The surface our binder covers is a mixed one: a stretch of strand, a few hydrophobic side chains from neighbouring helices, and a rim of loops and helix rich in lysine and arginine. It belongs to a biotin/lipoate A/B protein ligase family protein from Leptospira.

Here is the target: MRTFILDQKSIRTPYYNLALEEALAVQLVSGGYSGGVRFWEGPRSIIMGLSEKPELSAGEENRESFLTEFQKRRIPKKPSATDPVYLARRASGGGTVVHEPGWNLNFSLFVSLEAKPELYPVANSYNIFLGLISSALNRQGLKTKCKGKSDLALELSPDVWKKISGNAQFRKKNCIVQHGTLILDPRLIPLVSDLLPHPPEEPEYRKGRTHEEFVTSLPTSFSPGKFKQDLSLLFADYLGVEILGTETDPSFFRNVRKAADRLFQEKYSDLGYILGE

And here is the starting binder, a three-helix miniprotein of 64 residues: MSEEEFARAVDRVLRRLAREDIEAYIELRELMHDALVADDDEYEESVEEVREFMSEHGFGGFLE

In silico complex, binder last:
Amino acid sequence: MRTFILDQKSIRTPYYNLALEEALAVQLVSGGYSGGVRFWEGPRSIIMGLSEKPELSAGEENRESFLTEFQKRRIPKKPSATDPVYLARRASGGGTVVHEPGWNLNFSLFVSLEAKPELYPVANSYNIFLGLISSALNRQGLKTKCKGKSDLALELSPDVWKKISGNAQFRKKNCIVQHGTLILDPRLIPLVSDLLPHPPEEPEYRKGRTHEEFVTSLPTSFSPGKFKQDLSLLFADYLGVEILGTETDPSFFRNVRKAADRLFQEKYSDLGYILGE
Amino acid sequence: MSEEEFARAVDRVLRRLAREDIEAYIELRELMHDALVADDDEYEESVEEVREFMSEHGFGGFLE
């Protein structure tokens, strides 16, 4: 069974990162892959869910700053310190997230629905994926569990649970993708409040709390490297292999890169897609 | 050297580093993973970073 692992160090713009993610998904099954995992970071960015309106979710100021720069200039694949905050639209539903390099870690889990048909029901797929992610966190002594449909929360005390991971999913070409973030640095929390006009979508368990009362970062004892290792081993076991990505298939990755460039040019860097027009 | 031959060479070095030098293993793995998904404009440069890392760490012979 073919599997992949991608632990990326280089940071690309959200337009390339999201294009690459969808490219991996659309190539997975035809490439003979049963699944894979990707760990990645994005530059400072506002990432909207598929159905969100930029003027409401990101705010008019961020929308106009983005347009001022990018209606005259091509959207780049590599970030620049002189660019404004990037505004992008992902392929999955749900609320807006903010990315900041070093302050959050992004992960993407890819599975062939031919290999794992139990993932077809949406609720079952969330239970399985969030269970794997929570198990990896628990291996570092962090008591976490699913809250709402798609969140992981950390227990700070018996009556206090705060969100440390938001997740969403999409499906393409019989591949399911679960993607999400881990909040690594407490500075991300006020950054979200500063950049966005209102907190993202509020699930019932939020109970009217402010953003700072609802969300927390993982503790300084948390090791991202150990998390990547533990999640990869748990996911390999779920897929029925000993280790992910034991051999590199260059033809698969050539096809992924070609699809990513097409998706970047035609979808993720297209102002009509980003702005919902 | 073909992309297939290159990938096999890097995979052999990664297996050795996983047992001998975990910091070097992590860095080489990240460089290789970046190269696998680099766009056309950056692909050759990304591969060269992998080659340079391997040479600096004494594995240039695997790239013959």
């Amino acid at each position: 069974m073919r599997t992949f692992i991608l632990d990326q160090k280089s940071i690309r713009t959200p337009y390339y990162n999201l294009a690459l993610e969808e490219a991996l998904a659309v190539q997975l099954v035809s490439g003979g892959y049963s699944g894979g995992v990707r760990f990645w970071e994005g530059p400072r960015s506002i990432i909207m869910g598929l159905s969100e309106k930029p003027e409401l979710s990101a705010g008019e100021e961020n929308r106009e700053s983005f347009l001022t720069e990018f209606q005259k200039r091509r959207i780049p694949k590599k970030p620049s310190a002189t660019d404004p905050v990037y505004l992008a639209r992902r392929a999955s539903g749900g609320g807006t997230v903010v990315h900041e390099p070093g302050w959050n870690l992004n992960f993407s889990l890819f599975v062939s629905l031919e290999a794992k048909p139990e993932l077809y029901p949406v609720a079952n797929s969330y239970n399985i994926f969030l269970g794997l992610i929570s198990s990896a966190l628990n291996r570092q002594g962090l008591k976490t569990k699913c809250k709402g449909k798609s969140d992981l929360a950390l227990e700070l005390s018996p009556d206090v649970w705060k969100k440390i991971s938001g997740n969403a999913q999409f499906r393409k070409k019989n591949c399911i993708v679960q993607h999400g973030t881990l909040i690594l640095d407490p500075r991300l929390i006020p950054l979200v409040s500063d950049l966005l006009p209102h907190p993202p979508e509020e699930p019932e368990y939020r109970k009217g709390r402010t953003h700072e009362e609802f969300v927390t970062s993982l503790p300084t004892s948390f090791s991202p490297g150990k998390f990547k290792q533990d999640l990869s081993l748990l996911f390999a076991d779920y897929l029925g292999v000993e280790i992910l990505g034991t051999e590199t298939d260059p033809s698969f990755f050539r096809n992924v890169r070609k699809a990513a460039d097409r998706l970047f040019q035609e979808k993720y860097s297209d102002l009509g897609y980003i702005l919902g027009e | 050297m073909s992309e297939e031959e290159f990938a096999r060479a890097v995979d052999r070095v990664l297996r050795r580093l996983a047992r001998e030098d975990i910091e070097a293993y992590i860095e080489l793995r990240e460089l290789m993973h970046d190269a696998l998904v680099a766009d056309d404009d950056e692909y050759e440069e990304s591969v060269e970073e992998v080659r340079e890392f391997m040479s600096e760490h004494g594995f240039g012979g695997f790239l013959e």

All the structures are predicted, and every effect comes from comparing computed interfaces, with nothing measured. Each design is judged against the best so far, which we call the parent sequence.

## D11G

We begin in the binder's first helix, where D11 hydrogen bonds to the target's T248, including its backbone. The replacement is glycine.

The calculation strongly disfavors this design and finds no reliable way to place it on the target. Glycine has no side chain to offer, and its flexibility may also loosen the helix.

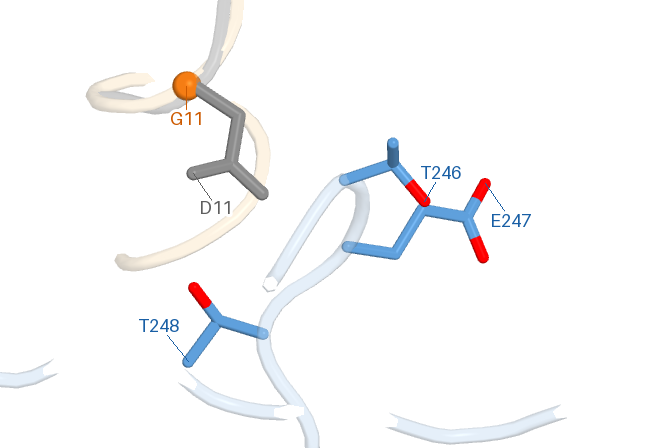
D11G is laid onto the parent's pose beside target T246, E247 and T248, with the old side chain in gray, the new in orange and target residues in blue. Here and below, any dashes link polar atoms that lie close in one sampled model; the text follows the consensus of the predictions, so the two can differ.

## D34M

In the binder's second helix, D34 rests against the target's K9 and S10, hydrogen bonding to their backbone and to the serine. We make it methionine.

This is predicted to weaken binding. M34 lies against target L6 and Q8, the binder shifts, and its D11 loses the bond to the T248 backbone. Presumably the new hydrophobic contact is poor compensation for polar bonds that held the binder in register.

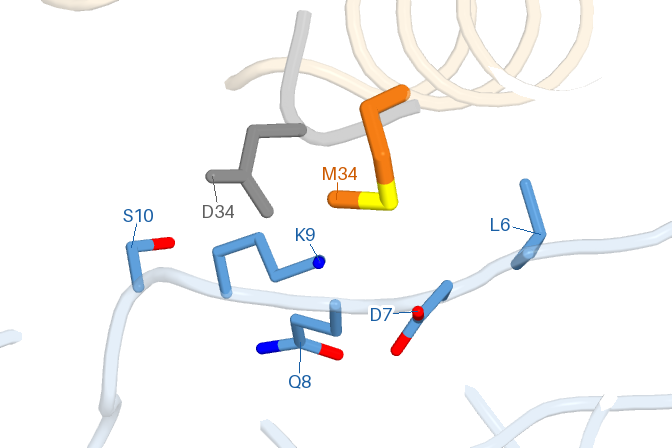
D34M is shown with target residues L6 through S10.

## R29D

On the same helix, R29 forms a salt bridge with the target's D7. Aspartate reverses its charge.

The design scores below the parent sequence. D29 keeps no stable contact with the target, and binder D11 loses its bonds to T248. The likely trouble is that an attraction to D7 has become a repulsion.

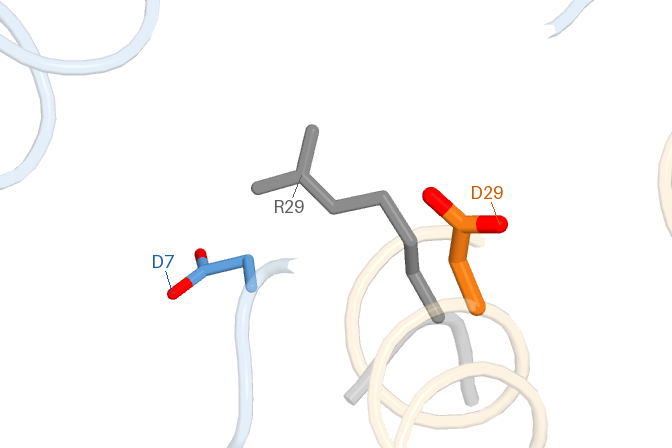
R29D is shown with target D7.

## R15E and H33N

Here two replacements arrive together. Binder R15, in the first helix, only grazes target T246. Binder H33, in the second, lies along target I5, L6 and D7, hydrogen bonding to the backbone of I5 and D7.

The pair comes out ahead in the prediction and becomes the parent sequence. E15 makes no lasting contact, while N33 keeps the backbone bonds and still touches L6. A compact amide may suit this strand better than a ring, but we cannot divide the credit between the replacements.

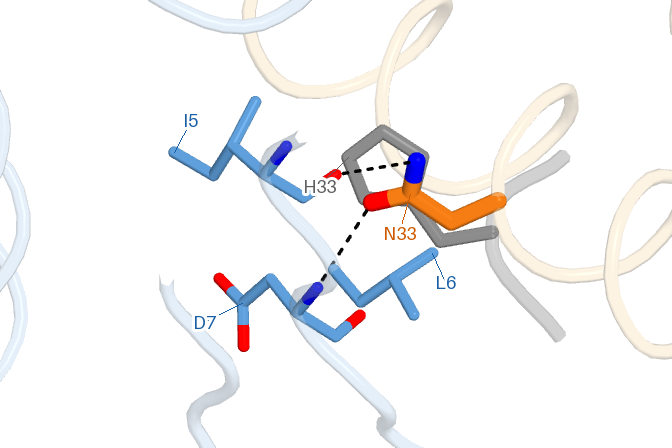
H33N is shown with target I5, L6 and D7.

## E3R and E4I

Near the binder's N-terminus, E3 and E4 both lean on target P250, and E3 also contacts R254 through a salt bridge. They become arginine and isoleucine.

The design scores far below its parent, with no trustworthy pose. Removing two acids and adding a positive charge near the target's arginines plausibly spoils the electrostatics, though either replacement could be responsible.

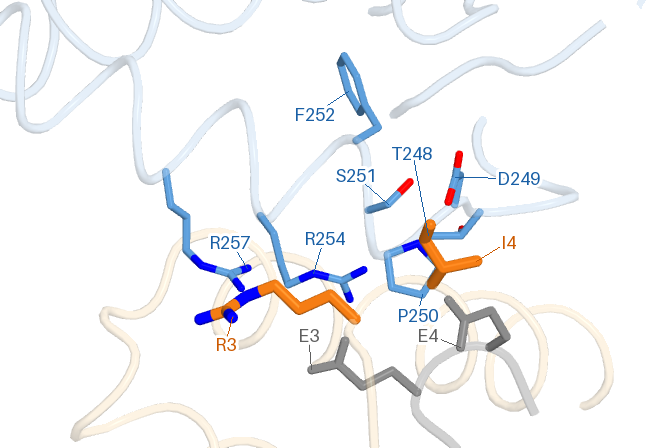
E3R and E4I are laid onto the parent's pose near target T248, P250, R254 and R257.

## A7P

One turn along, binder A7 nestles against target T248 and P250. We put in proline.

This is predicted to be very harmful, and the binder has no dependable placement. Proline lacks the backbone NH that a helix needs, so it probably distorts this one just where it meets the target.

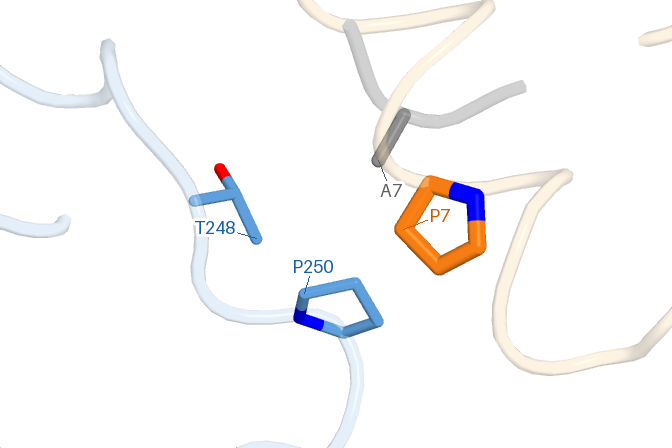
A7P is shown with target T248 and P250.

## D11R

We return to binder D11 and its hydrogen bonds with target T248, this time with arginine.

The design falls far behind in the prediction, again without a convincing pose. A long, positive side chain may simply not fit where a short one approaches the target's backbone.

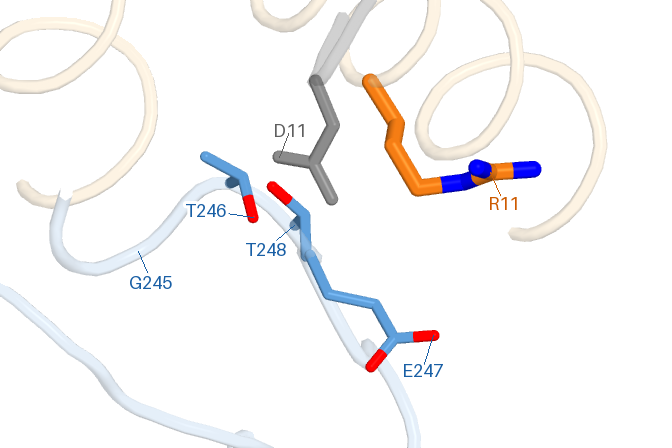
D11R is shown with target residues G245 through T248.

## D39S

Now consider the loop between the binder's second and third helices. In the current parent, D39 only brushes target Y16 and K77. The replacement is serine.

The calculation favors it, and we carry it forward. S39 settles against both residues and hydrogen bonds to Y16 through its own backbone. Binder D40 gains a backbone bond to target D261, although N33 loses its bond to I5. A smaller, neutral residue perhaps lets the loop sit closer.

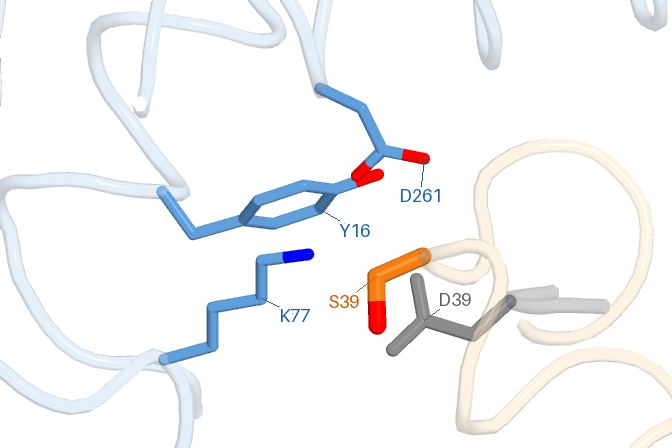
D39S is shown with target Y16, K77 and D261.

## E30Q

Back in the second helix, binder E30 sits close to the target's D7, one negative charge beside another. Glutamine keeps the shape and removes the charge.

This replacement is predicted to strengthen binding, so it joins the parent sequence. Q30 hydrogen bonds to D7 and rests against both D7 and K9. The natural reading is that an amide can donate a bond to the carboxylate that glutamate repelled.

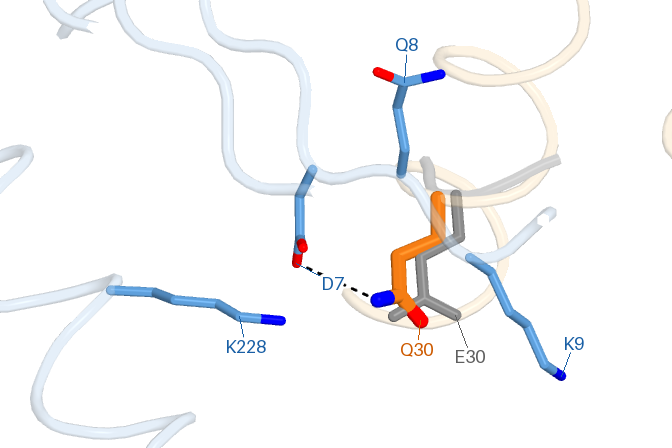
E30Q is shown with target D7, Q8, K9 and K228.

## D11T

Binder D11, still hydrogen bonded to target T248, now becomes threonine.

The change is predicted to be harmless but brings no gain, so we keep aspartate. T11 makes only glancing contact with target T246 and T248. Apparently, then, those hydrogen bonds are dispensable here. Taken with glycine and arginine, this suggests that the position needs a side chain of modest size more than a particular bond.

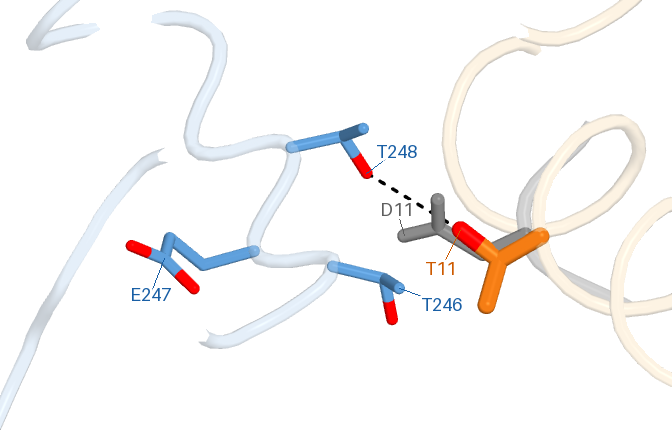
D11T is shown with target T246, E247 and T248.

## E4D and D40E

Binder E4 now forms a salt bridge with target R254, while binder D40, in the third helix, sits near the like charge of target D261. We shorten the first acid and lengthen the second.

The design scores about level with the parent sequence, which stays. D4 gives up the bridge and just skims P250. E40 makes a backbone hydrogen bond to D261, but the like charges remain close. Both effects may be small, or they may cancel.

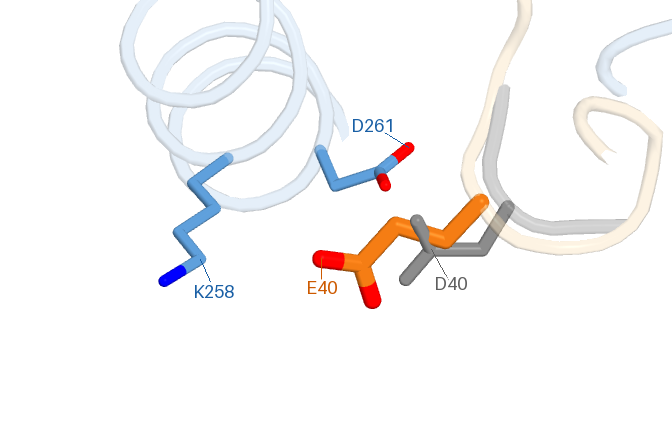
D40E is shown with target K258 and D261.

## R29F

Binder R29, the salt-bridge partner of target D7, is replaced by phenylalanine.

The calculation is essentially indifferent, and we retain arginine. F29 lies against target T3, F4, I5 and T246. The binder shifts, its Y25 gaining contact with target I243 and its Q30 losing the bond to D7. New packing seems to offset the lost polar contacts, which aspartate at this position could not do.

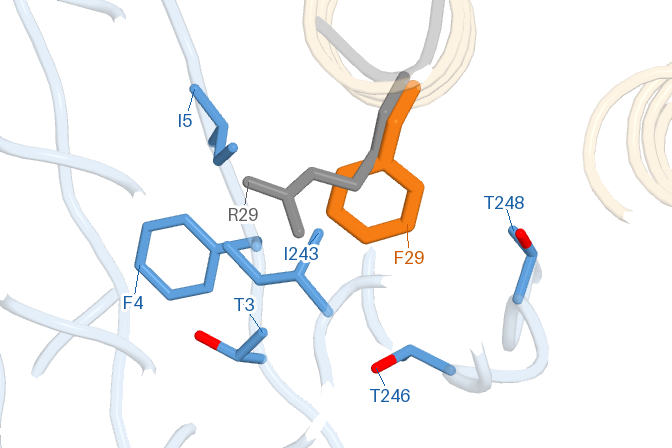
R29F is shown with the old binder laid onto the new pose, near target T3, F4, I5, I243, T246 and T248.

## Y43F

In the binder's third helix, Y43 lies against target R257. Phenylalanine removes just the hydroxyl.

The prediction hardly changes, and tyrosine stays. F43 makes the same contact, so the ring probably does the work.

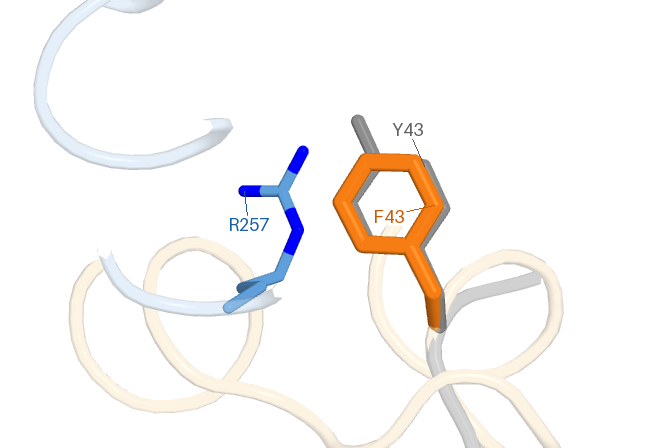
Y43F is shown with target R257.

## E3Q and E42Y

These replacements lie at separate ends of the interface. Binder E3 forms salt bridges with target R254 and R257. Binder E42, in the third helix, pairs with target R12 and touches K78.

Together they are predicted to weaken binding greatly. Q3 holds no consistent contact. Y42 lies against target R12, Y16, K77 and K78, hydrogen bonding to the lysines' backbone, but the binder moves and its R29 and Q30 lose their bonds to D7. Losing acids that face the basic rim is a plausible cause, though neither replacement is tested alone.

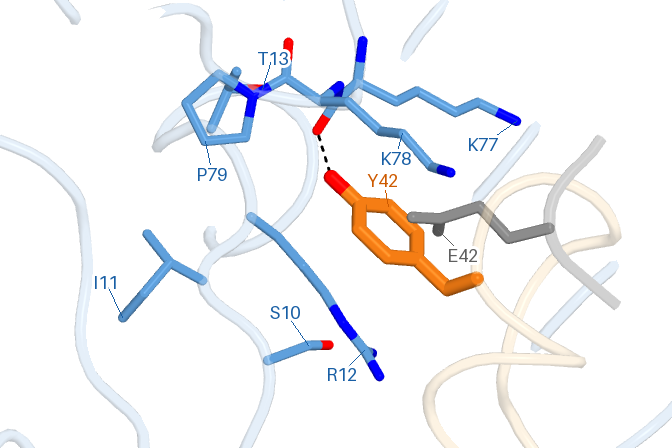
E42Y is shown with target residues including R12, K77 and K78.

## What this surface asks for

The best design carries R15E, E30Q, H33N and D39S. It scores far above the start, with a confidently predicted interface.

Its sequence is: MSEEEFARAVDRVLERLAREDIEAYIELRQLMNDALVASDDEYEESVEEVREFMSEHGFGGFLE

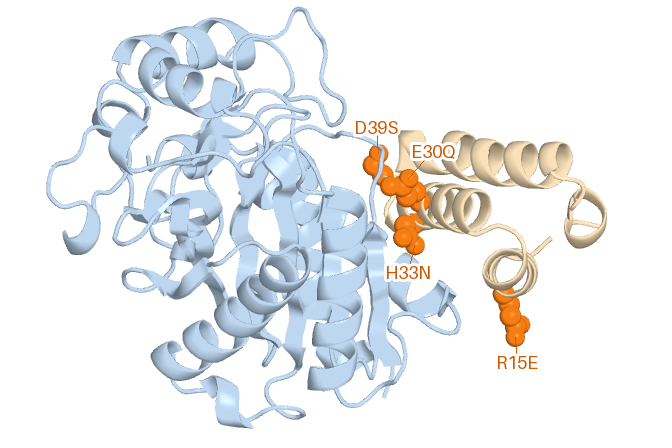
The final complex is shown with the target in pale blue, the binder in pale orange and the side chains that differ from the start as orange spheres.

Along the target's strand and adjoining loop, the predictions favor polar partners on the binder: a neutral amide at 30 for D7, and aspartate over methionine at 34 for K9 and S10. Asparagine at 33 bonds to the strand's backbone, though its benefit is seen only together with E15. Position 29 accepts arginine or, with a shifted pose, phenylalanine. Acids at 29 and 30 are disfavored.

Binder L36 and V37 cover the hydrophobic patch around target L6, L20 and F253, but are never varied. Nearby, the predictions favor serine over aspartate at 39, and accept either tyrosine or phenylalanine at 43.

Against target T248, they favor modest side chains on an intact helix: alanine rather than proline at 7, and aspartate or threonine rather than glycine or arginine at 11. Finally, on the evidence of paired replacements only, they favor keeping the binder's acids at 3, 4 and 42, facing the target's R254, R257 and R12.